User: Which surface of molybdopterin guanine dinucleotide synthesis protein B does this 86-residue minibinder cover?

Target: MKAEIHLEKKTFLNAGHMVMIGATGRNSGKTTLAVQIIDACKGKIPIVAFKLITIRDHGDICPRGGQGCGICKGLKSCFDIREETGTGTKDTMLLKKAGAQKVYLIRAFKENIREALEAALTYVSKDALILCESNSARLVAAPALFIMIQSSTASAVKPTAKAVMKYADIILPQNEKAFAEFIHGELPSRLHSCLK

Starting binder: MSQRDENEIFRLLMGALKKLGERATPDDIVEIVREAAKQAMGRELSLEEAAELLAKWADRLEPYDPRLARRLQRAAREARRRARQQ

Predicted starting complex, target first:
């Protein structure tokens, strides 16, 4: 099964306008860091945010929402892209409130992540910086910057993080001081390369 | 066309291209998109509509996946050519 999914692993999407944020564990501050990056870029660079959720194939649930849509077979894809337009406390709503020009929630099975990401990219202006929250997106796209947040409980690394850890450009501890030092130190020069 | 319909058409196209690989001609891609539209929205796209959609995808994907973008661009040109001959 894995061999079929990774048969042509050498051809990552060339995501030179993307900053990707992964994390070693749940609730490791991906959205918190993303909000801080958006705030640092406010008024300077338009940001489109992606939150990509990998859905496990357990029965009849389709990422497009609702029961009974059918599970996509190997050569068909099943994924959903929804623009966040609401207000509240969900991660995507926080990204919008922080100032992202557009926020997309992307839900895909692991084998459909590439197609889902390519579809989402068709809605993004070439002038926008894409801020993508995901571990598994790194399996299909090479971003300009891949930040891996190391969970404060760092003893247990999620399988999805383990699979992509080798691609991390920056490993950032989950704490307020480390985030602030990154935002005010290294981030400006890293974003310069994303802008042209 | 809704974003959900466009996503579904794109999804079906990518599934077909996975199966067919490089053997899918520009005209094959045009027909796959038109058939996918029937499945997604209950109607077939005109050749002009298919061309516009393929060209949009090609333009937006070019920096990320230039090989796919070129294939979609060629398909968009084929759809326009056919539309002029109707």
């Amino acid at each position: 099964m894995k061999a079929e999914i990774h048969l042509e692993k050498k051809t990552f999407l060339n995501a030179g306008h993307m900053v990707m944020i992964g994390a070693t564990g749940r609730n490791s501050g991906k959205t918190t860091l993303a909000v801080q990056i958006i705030d640092a870029c406010k008024g300077k660079i338009p940001i489109v945010a992606f939150k990509l959720i990998t859905i496990r194939d357990h029965g009849d649930i389709c990422p497009r929402g609702g029961q009974g849509c059918g599970i996509c077979k190997g050569l068909k894809s099943c994924f959903d892209i929804r623009e966040e337009t609401g207000t509240g406390t969900k991660d995507t709503m926080l990204l919008k409130k922080a100032g992202a020009q557009k926020v997309y929630l992307i839900r895909a099975f692991k084998e459909n992540i590439r197609e889902a990401l390519e579809a989402a990219l068709t809605y993004v202006s070439k002038d926008a910086l894409i801020l993508c929250e995901s571990n598994s997106a790194r399996l299909v796209a090479a971003p300009a910057l891949f930040i891996m947040i190391q969970s404060s409980t760092a003893s247990a690394v999620k399988p999805t993080a383990k699979a992509v850890m080798k691609y991390a450009d920056i490993i950032l501890p989950q704490n307020e001081k480390a985030f602030a030092e990154f935002i005010h130190g290294e981030l400006p020069s890293r974003l310069h390369s994303c802008l042209k | 066309m809704s974003q959900r319909d466009e996503n579904e058409i794109f999804r079906l196209l990518m599934g077909a291209l996975k199966k067919l690989g490089e053997r899918a001609t520009p005209d094959d891609i045009v027909e796959i998109v038109r058939e996918a539209a029937k499945q997604a929205m209950g109607r077939e796209l005109s050749l002009e509509e298919a061309a516009e959609l393929l060209a949009k995808w090609a333009d937006r994907l070019e920096p990320y996946d230039p090989r796919l973008a070129r294939r979609l661009q060629r398909a968009a040109r084929e759809a326009r050519r056919r539309a002029r001959q109707q």

Advisor: The binder's first and third helices cover the target helix spanning Arg114 to Tyr123, along with neighbouring strands and loops. Every structure and binding effect described here is a computational prediction, not a measurement.

User: What does the first step, Y64F, do?

Advisor: Binder Tyr64, in helix 3, touches target Ala15 and Leu121 and shares a backbone hydrogen bond with Asn14. The mutation is predicted to destabilize the complex severely, leaving no reliable pose. The hydroxyl may matter, although these contacts do not explain why.

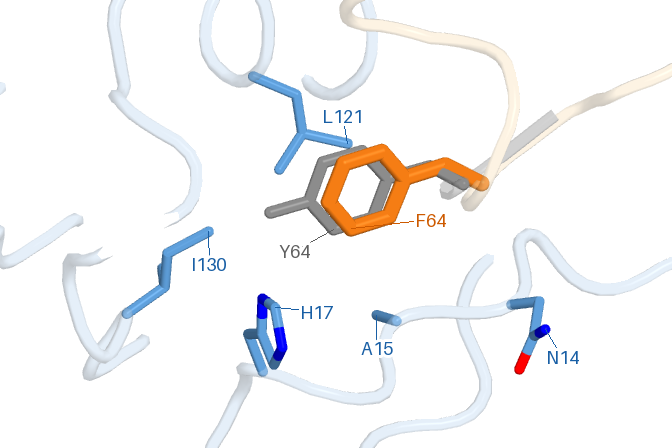
Y64F near target Asn14, Ala15 and Leu121, with the old side chain gray, the new one orange and target residues blue. Only one of the repeated predictions is pictured each time, with dashes for its possible hydrogen bonds; some don't hold up in repeat predictions, and the text doesn't count them.

User: What about M14Q?

Advisor: Binder Met14, in helix 1, rests on target Glu115. Glutamine is expected to reduce affinity. It keeps that contact and adds a hydrogen bond to Glu115's backbone, which perhaps fails to repay the cost of removing water from an amide.

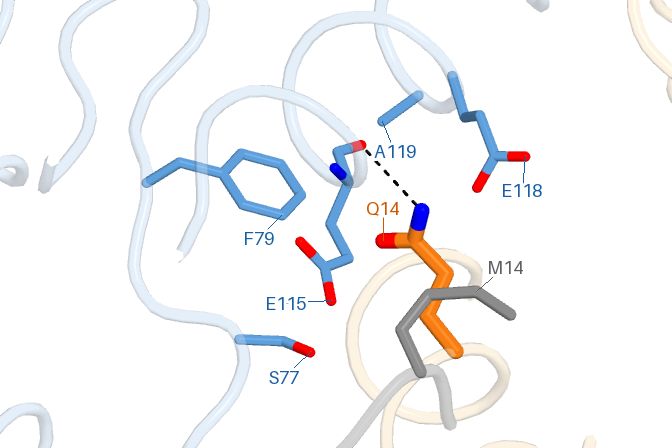
M14Q beside target Glu115, Glu118 and Ala119.

User: And Q3Y, P63L and L68N together?

Advisor: Binder Gln3, in helix 1, lies against target Tyr123. Pro63 in helix 3 grazes target Asn14 and Lys126, and Leu68 in helix 4 grazes Glu118. This step is predicted to impair binding greatly. No dependable pose emerges, and no single mutation can be blamed.

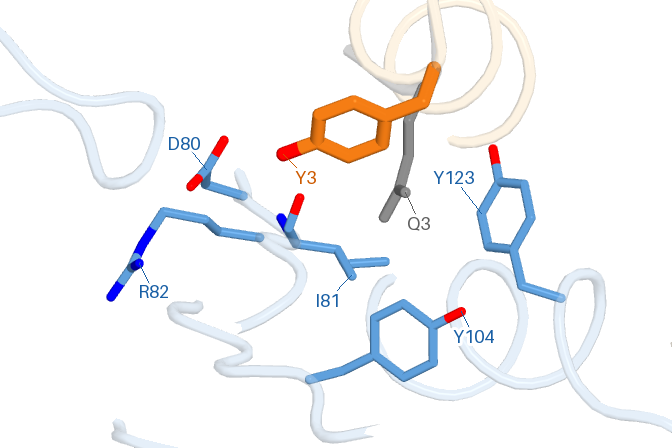
Q3Y laid onto the earlier pose, near target Ile81, Tyr104 and Tyr123.

User: How do W57T, L61N and Y64H fare?

Advisor: Along binder helix 3, Trp57 touches target Thr122, Leu61 touches Glu118 and Thr122, and Tyr64 meets Asn14, Ala15 and Leu121. The combination is predicted to be very harmful, and the binder cannot be placed with confidence. Smaller, more polar side chains probably sacrifice packing.

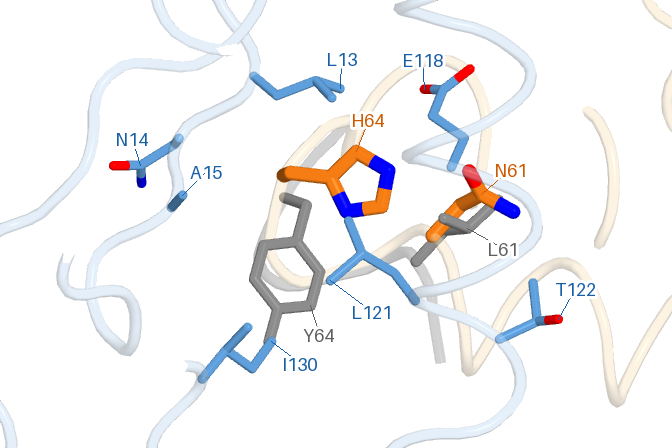
Y64H and L61N overlaid on the earlier pose, near target Ala15, Glu118, Leu121 and Thr122.

User: What happens with P63T?

Advisor: Binder Pro63 only brushes target Asn14 and Lys126. Threonine is predicted to improve binding, making this the current lead. It hardly contacts Asn14, while binder Asp65 gains packing on target Glu118 and binder Arg11 loses its hydrogen bond to target Ser77. Replacing a rigid proline may let the helix end settle better.

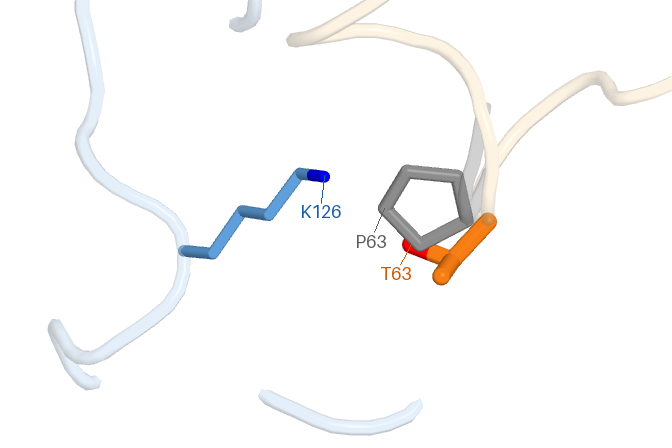
P63T beside target Lys126.

User: And M14L on that design?

Advisor: Binder Met14 still leans on target Glu115. A large loss is expected here: leucine is predicted to destabilize the complex. It also touches Glu115, but among other shifts, binder Asn7, Arg11 and Asp65 lose contact with target Ile81, Cys78 and Glu118, respectively. Its branched shape may fit less well than flexible methionine.

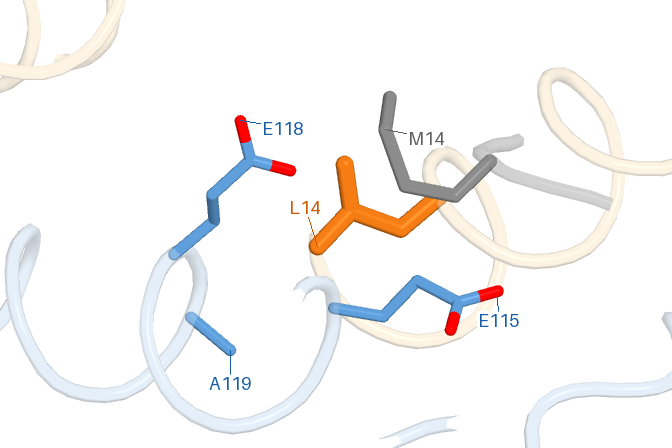
M14L near target Glu115, Glu118 and Ala119.

User: What of R11W, M14H and T63Q?

Advisor: Binder Arg11, in helix 1, touches target Cys78 and Phe79, while Met14 meets Glu115 and Thr63 skims Asn14. Together the mutations are expected to reduce affinity sharply. Yet the tryptophan spreads across target Ile71, Cys72, Leu75 and Ser77 through Phe79, and the histidine hydrogen-bonds to Glu118. These added contacts do not explain the loss.

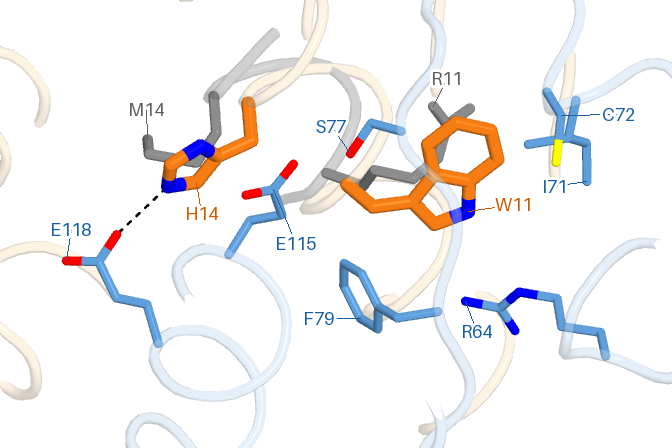
R11W and M14H near target Ile71, Cys72, Phe79, Glu115 and Glu118.

User: What does D59N do?

Advisor: Binder Asp59, in helix 3, forms a salt bridge with target Lys126. The mutation is predicted to be harmless but brings no clear gain, so it is not kept. Asparagine hydrogen-bonds to the same lysine, suggesting that a neutral polar partner suffices.

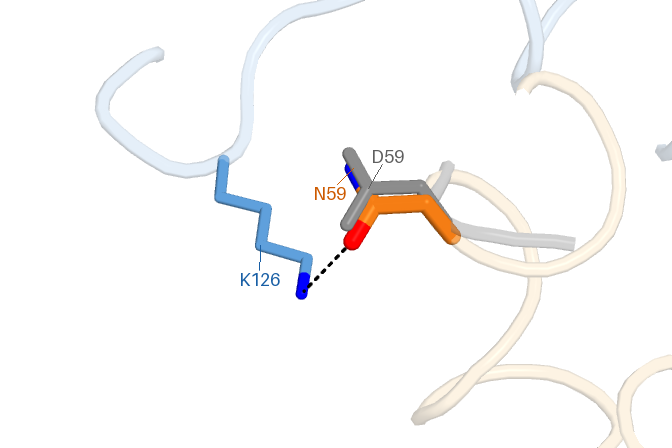
D59N beside target Lys126.

User: How about N7F?

Advisor: In the current lead, binder Asn7 in helix 1 touches target Ile81 and Tyr123, hydrogen-bonding to Ile81's backbone and to Tyr123. Phenylalanine is predicted to stabilize the complex and is carried forward with P63T. Its ring nestles among target Ile81, Tyr104, Ala119 and Tyr123, a largely hydrophobic patch that probably suits it better than an amide. Binder Gln3 and Glu6 also gain hydrogen bonds to target Tyr104 and Tyr123, respectively.

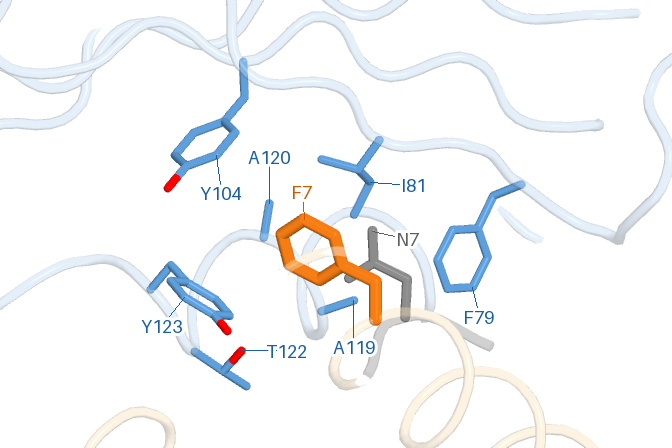
N7F among target Ile81, Tyr104, Ala119 and Tyr123.

User: And M14L in this new background?

Advisor: Binder Met14 remains against target Glu115. Leucine is again predicted to impair binding, though less drastically. The contacts stay the same and offer no explanation.

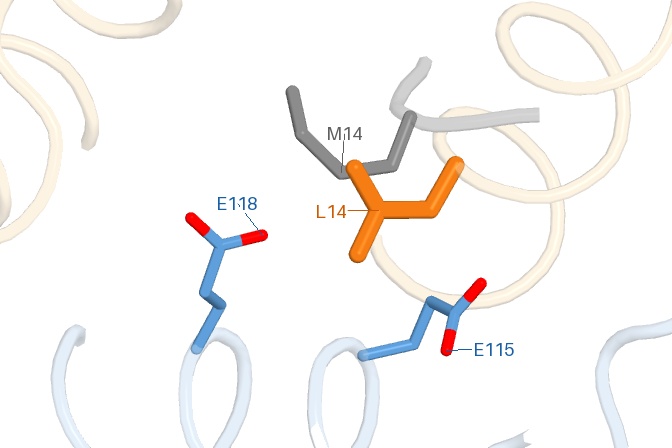
M14L beside target Glu115 and Glu118.

User: What follows from L61Q?

Advisor: Binder Leu61 sits against target Glu118 and Thr122. This mutation is predicted to be highly harmful. Glutamine trades that packing for a hydrogen bond to Glu118's backbone, the pose shifts, and binder Gln3 and Glu6 lose their bonds to the target tyrosines. Nonpolar packing here probably holds the binder in register.

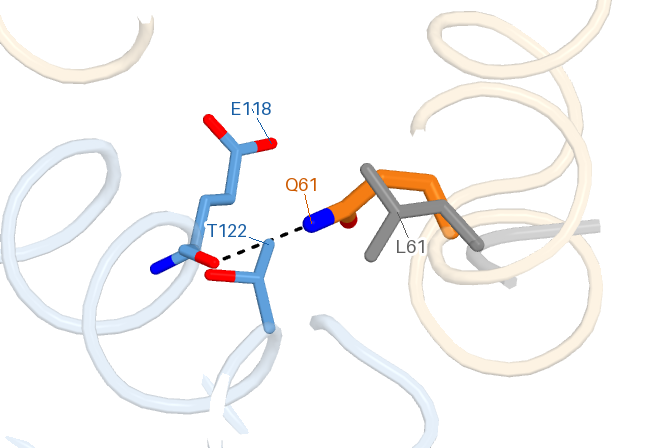
L61Q near target Glu118 and Thr122, with the old binder laid onto the new pose.

User: What about E6Q, F7M and R60E?

Advisor: Binder Glu6 hydrogen-bonds to target Tyr123, and Phe7 covers the patch beside it. Binder Arg60, in helix 3, touches target Thr122 and Val124 and bonds to Thr122's backbone. The step is predicted to destabilize the complex greatly, with no trustworthy pose. Losing the ring or reversing the arginine's charge could each contribute.

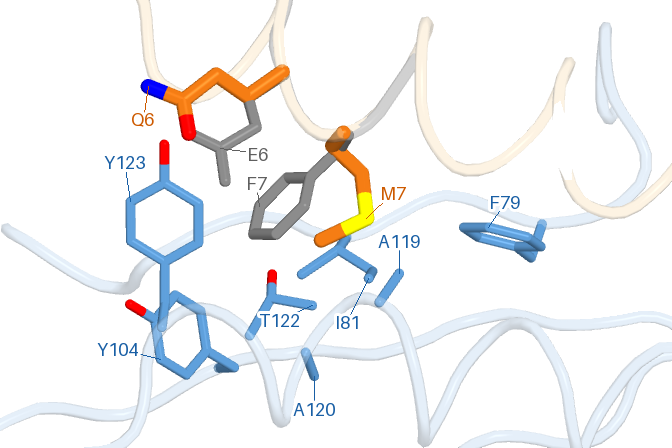
F7M and E6Q placed on the earlier pose, near target Ile81, Tyr104 and Tyr123.

User: And R11T, K56R and L68F?

Advisor: Binder Arg11 now lies on target Ser77 and Phe79, Lys56 in helix 3 grazes Thr122 and Tyr123, and Leu68 grazes Glu118. This set is expected to reduce affinity. Threonine retains only Phe79, the new arginine finds no lasting partner, and phenylalanine scarcely reaches Glu118. Shortening position 11 may be responsible, but it is not tested alone.

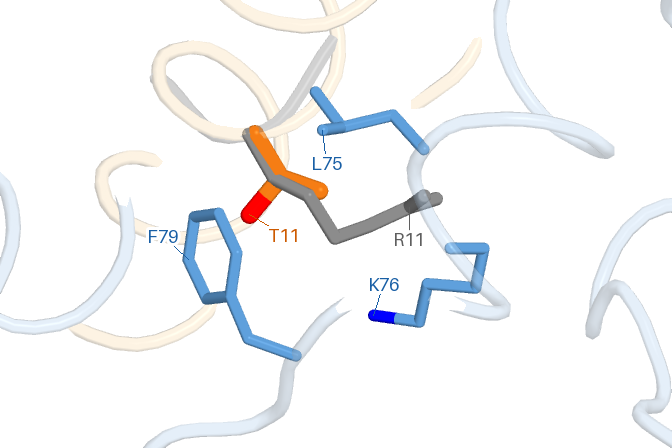
R11T near target Leu75, Lys76 and Phe79, with the old binder laid onto the new pose.

User: How does Q3L fare?

Advisor: Binder Gln3 hydrogen-bonds to target Glu83 and Tyr104 and touches Tyr123. Leucine is predicted to impair binding severely. It keeps the Tyr123 contact but cannot make those hydrogen bonds, the likely cause.

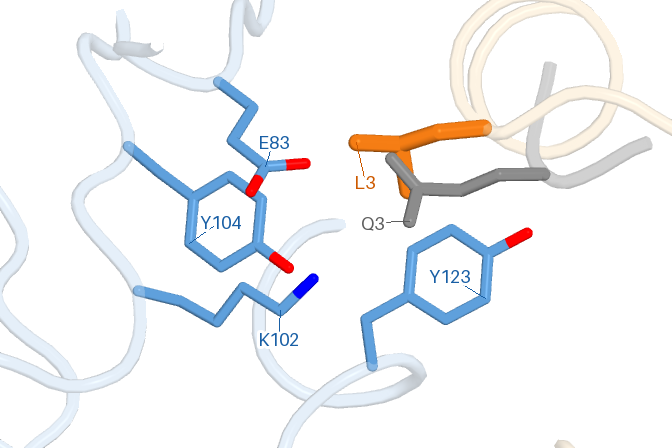
Q3L near target Glu83, Tyr104 and Tyr123.

User: What do R11K, G15S and Q39R do?

Advisor: Binder Arg11 contacts target Ser77 and Phe79, while Gly15 in helix 1 and Gln39 in helix 2 have no consistent target partner. The trio is expected to enhance affinity and joins the current lead. Lysine keeps the packing and hydrogen-bonds to Ser77 and Phe79's backbone, serine brushes target Cys78, and the new arginine stays off the interface. Lysine's bonds are a plausible reason, though the three effects cannot be separated.

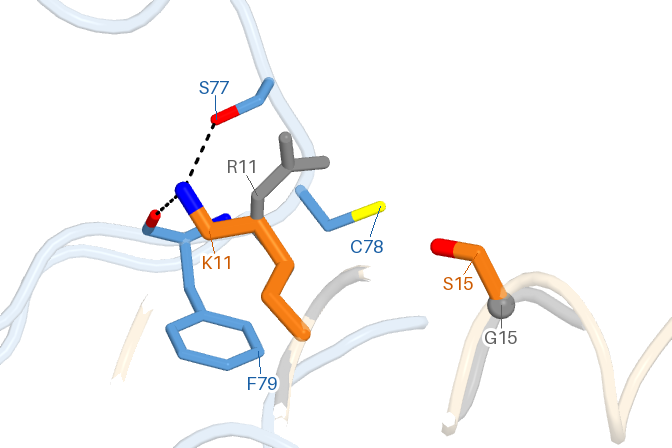
R11K and G15S beside target Ser77, Cys78 and Phe79.

User: Which design is best overall?

Advisor: The one combining N7F, R11K, G15S, Q39R and P63T, a set predicted to improve binding greatly over the start, with a confidently modelled interface.

Final binder: MSQRDEFEIFKLLMSALKKLGERATPDDIVEIVREAAKRAMGRELSLEEAAELLAKWADRLETYDPRLARRLQRAAREARRRARQQ

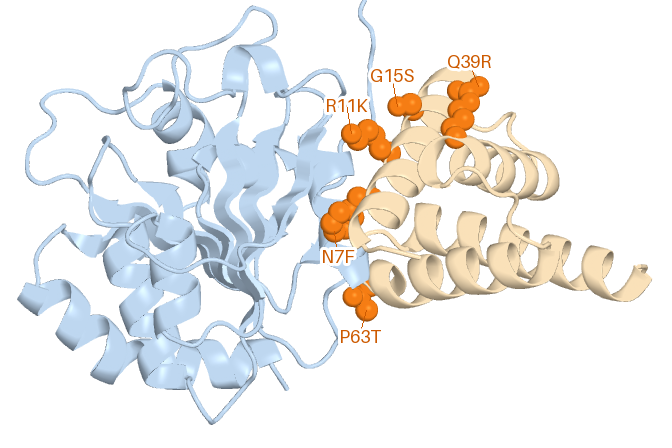
The final complex, with the target pale blue, the binder pale orange and side chains that differ from the start as orange spheres.

User: What does this target want from a binder?

Advisor: On binder helix 1, the predictions favor an aromatic ring at position 7 for the target's hydrophobic patch, a hydrogen-bonding glutamine at 3, and methionine at 14. Lysine at 11 belongs to a favorable combination. On helix 3, they favor nonpolar Leu61 against target Glu118 and Thr122, tyrosine at 64, and threonine over proline at 63, while 59 accepts aspartate or asparagine.

They argue against leucine at 3 or 14, glutamine at 14 or 61, and removing Tyr64's hydroxyl. Extra contacts alone do not ensure better predicted binding, so match each side chain's shape and polarity to the patch it faces.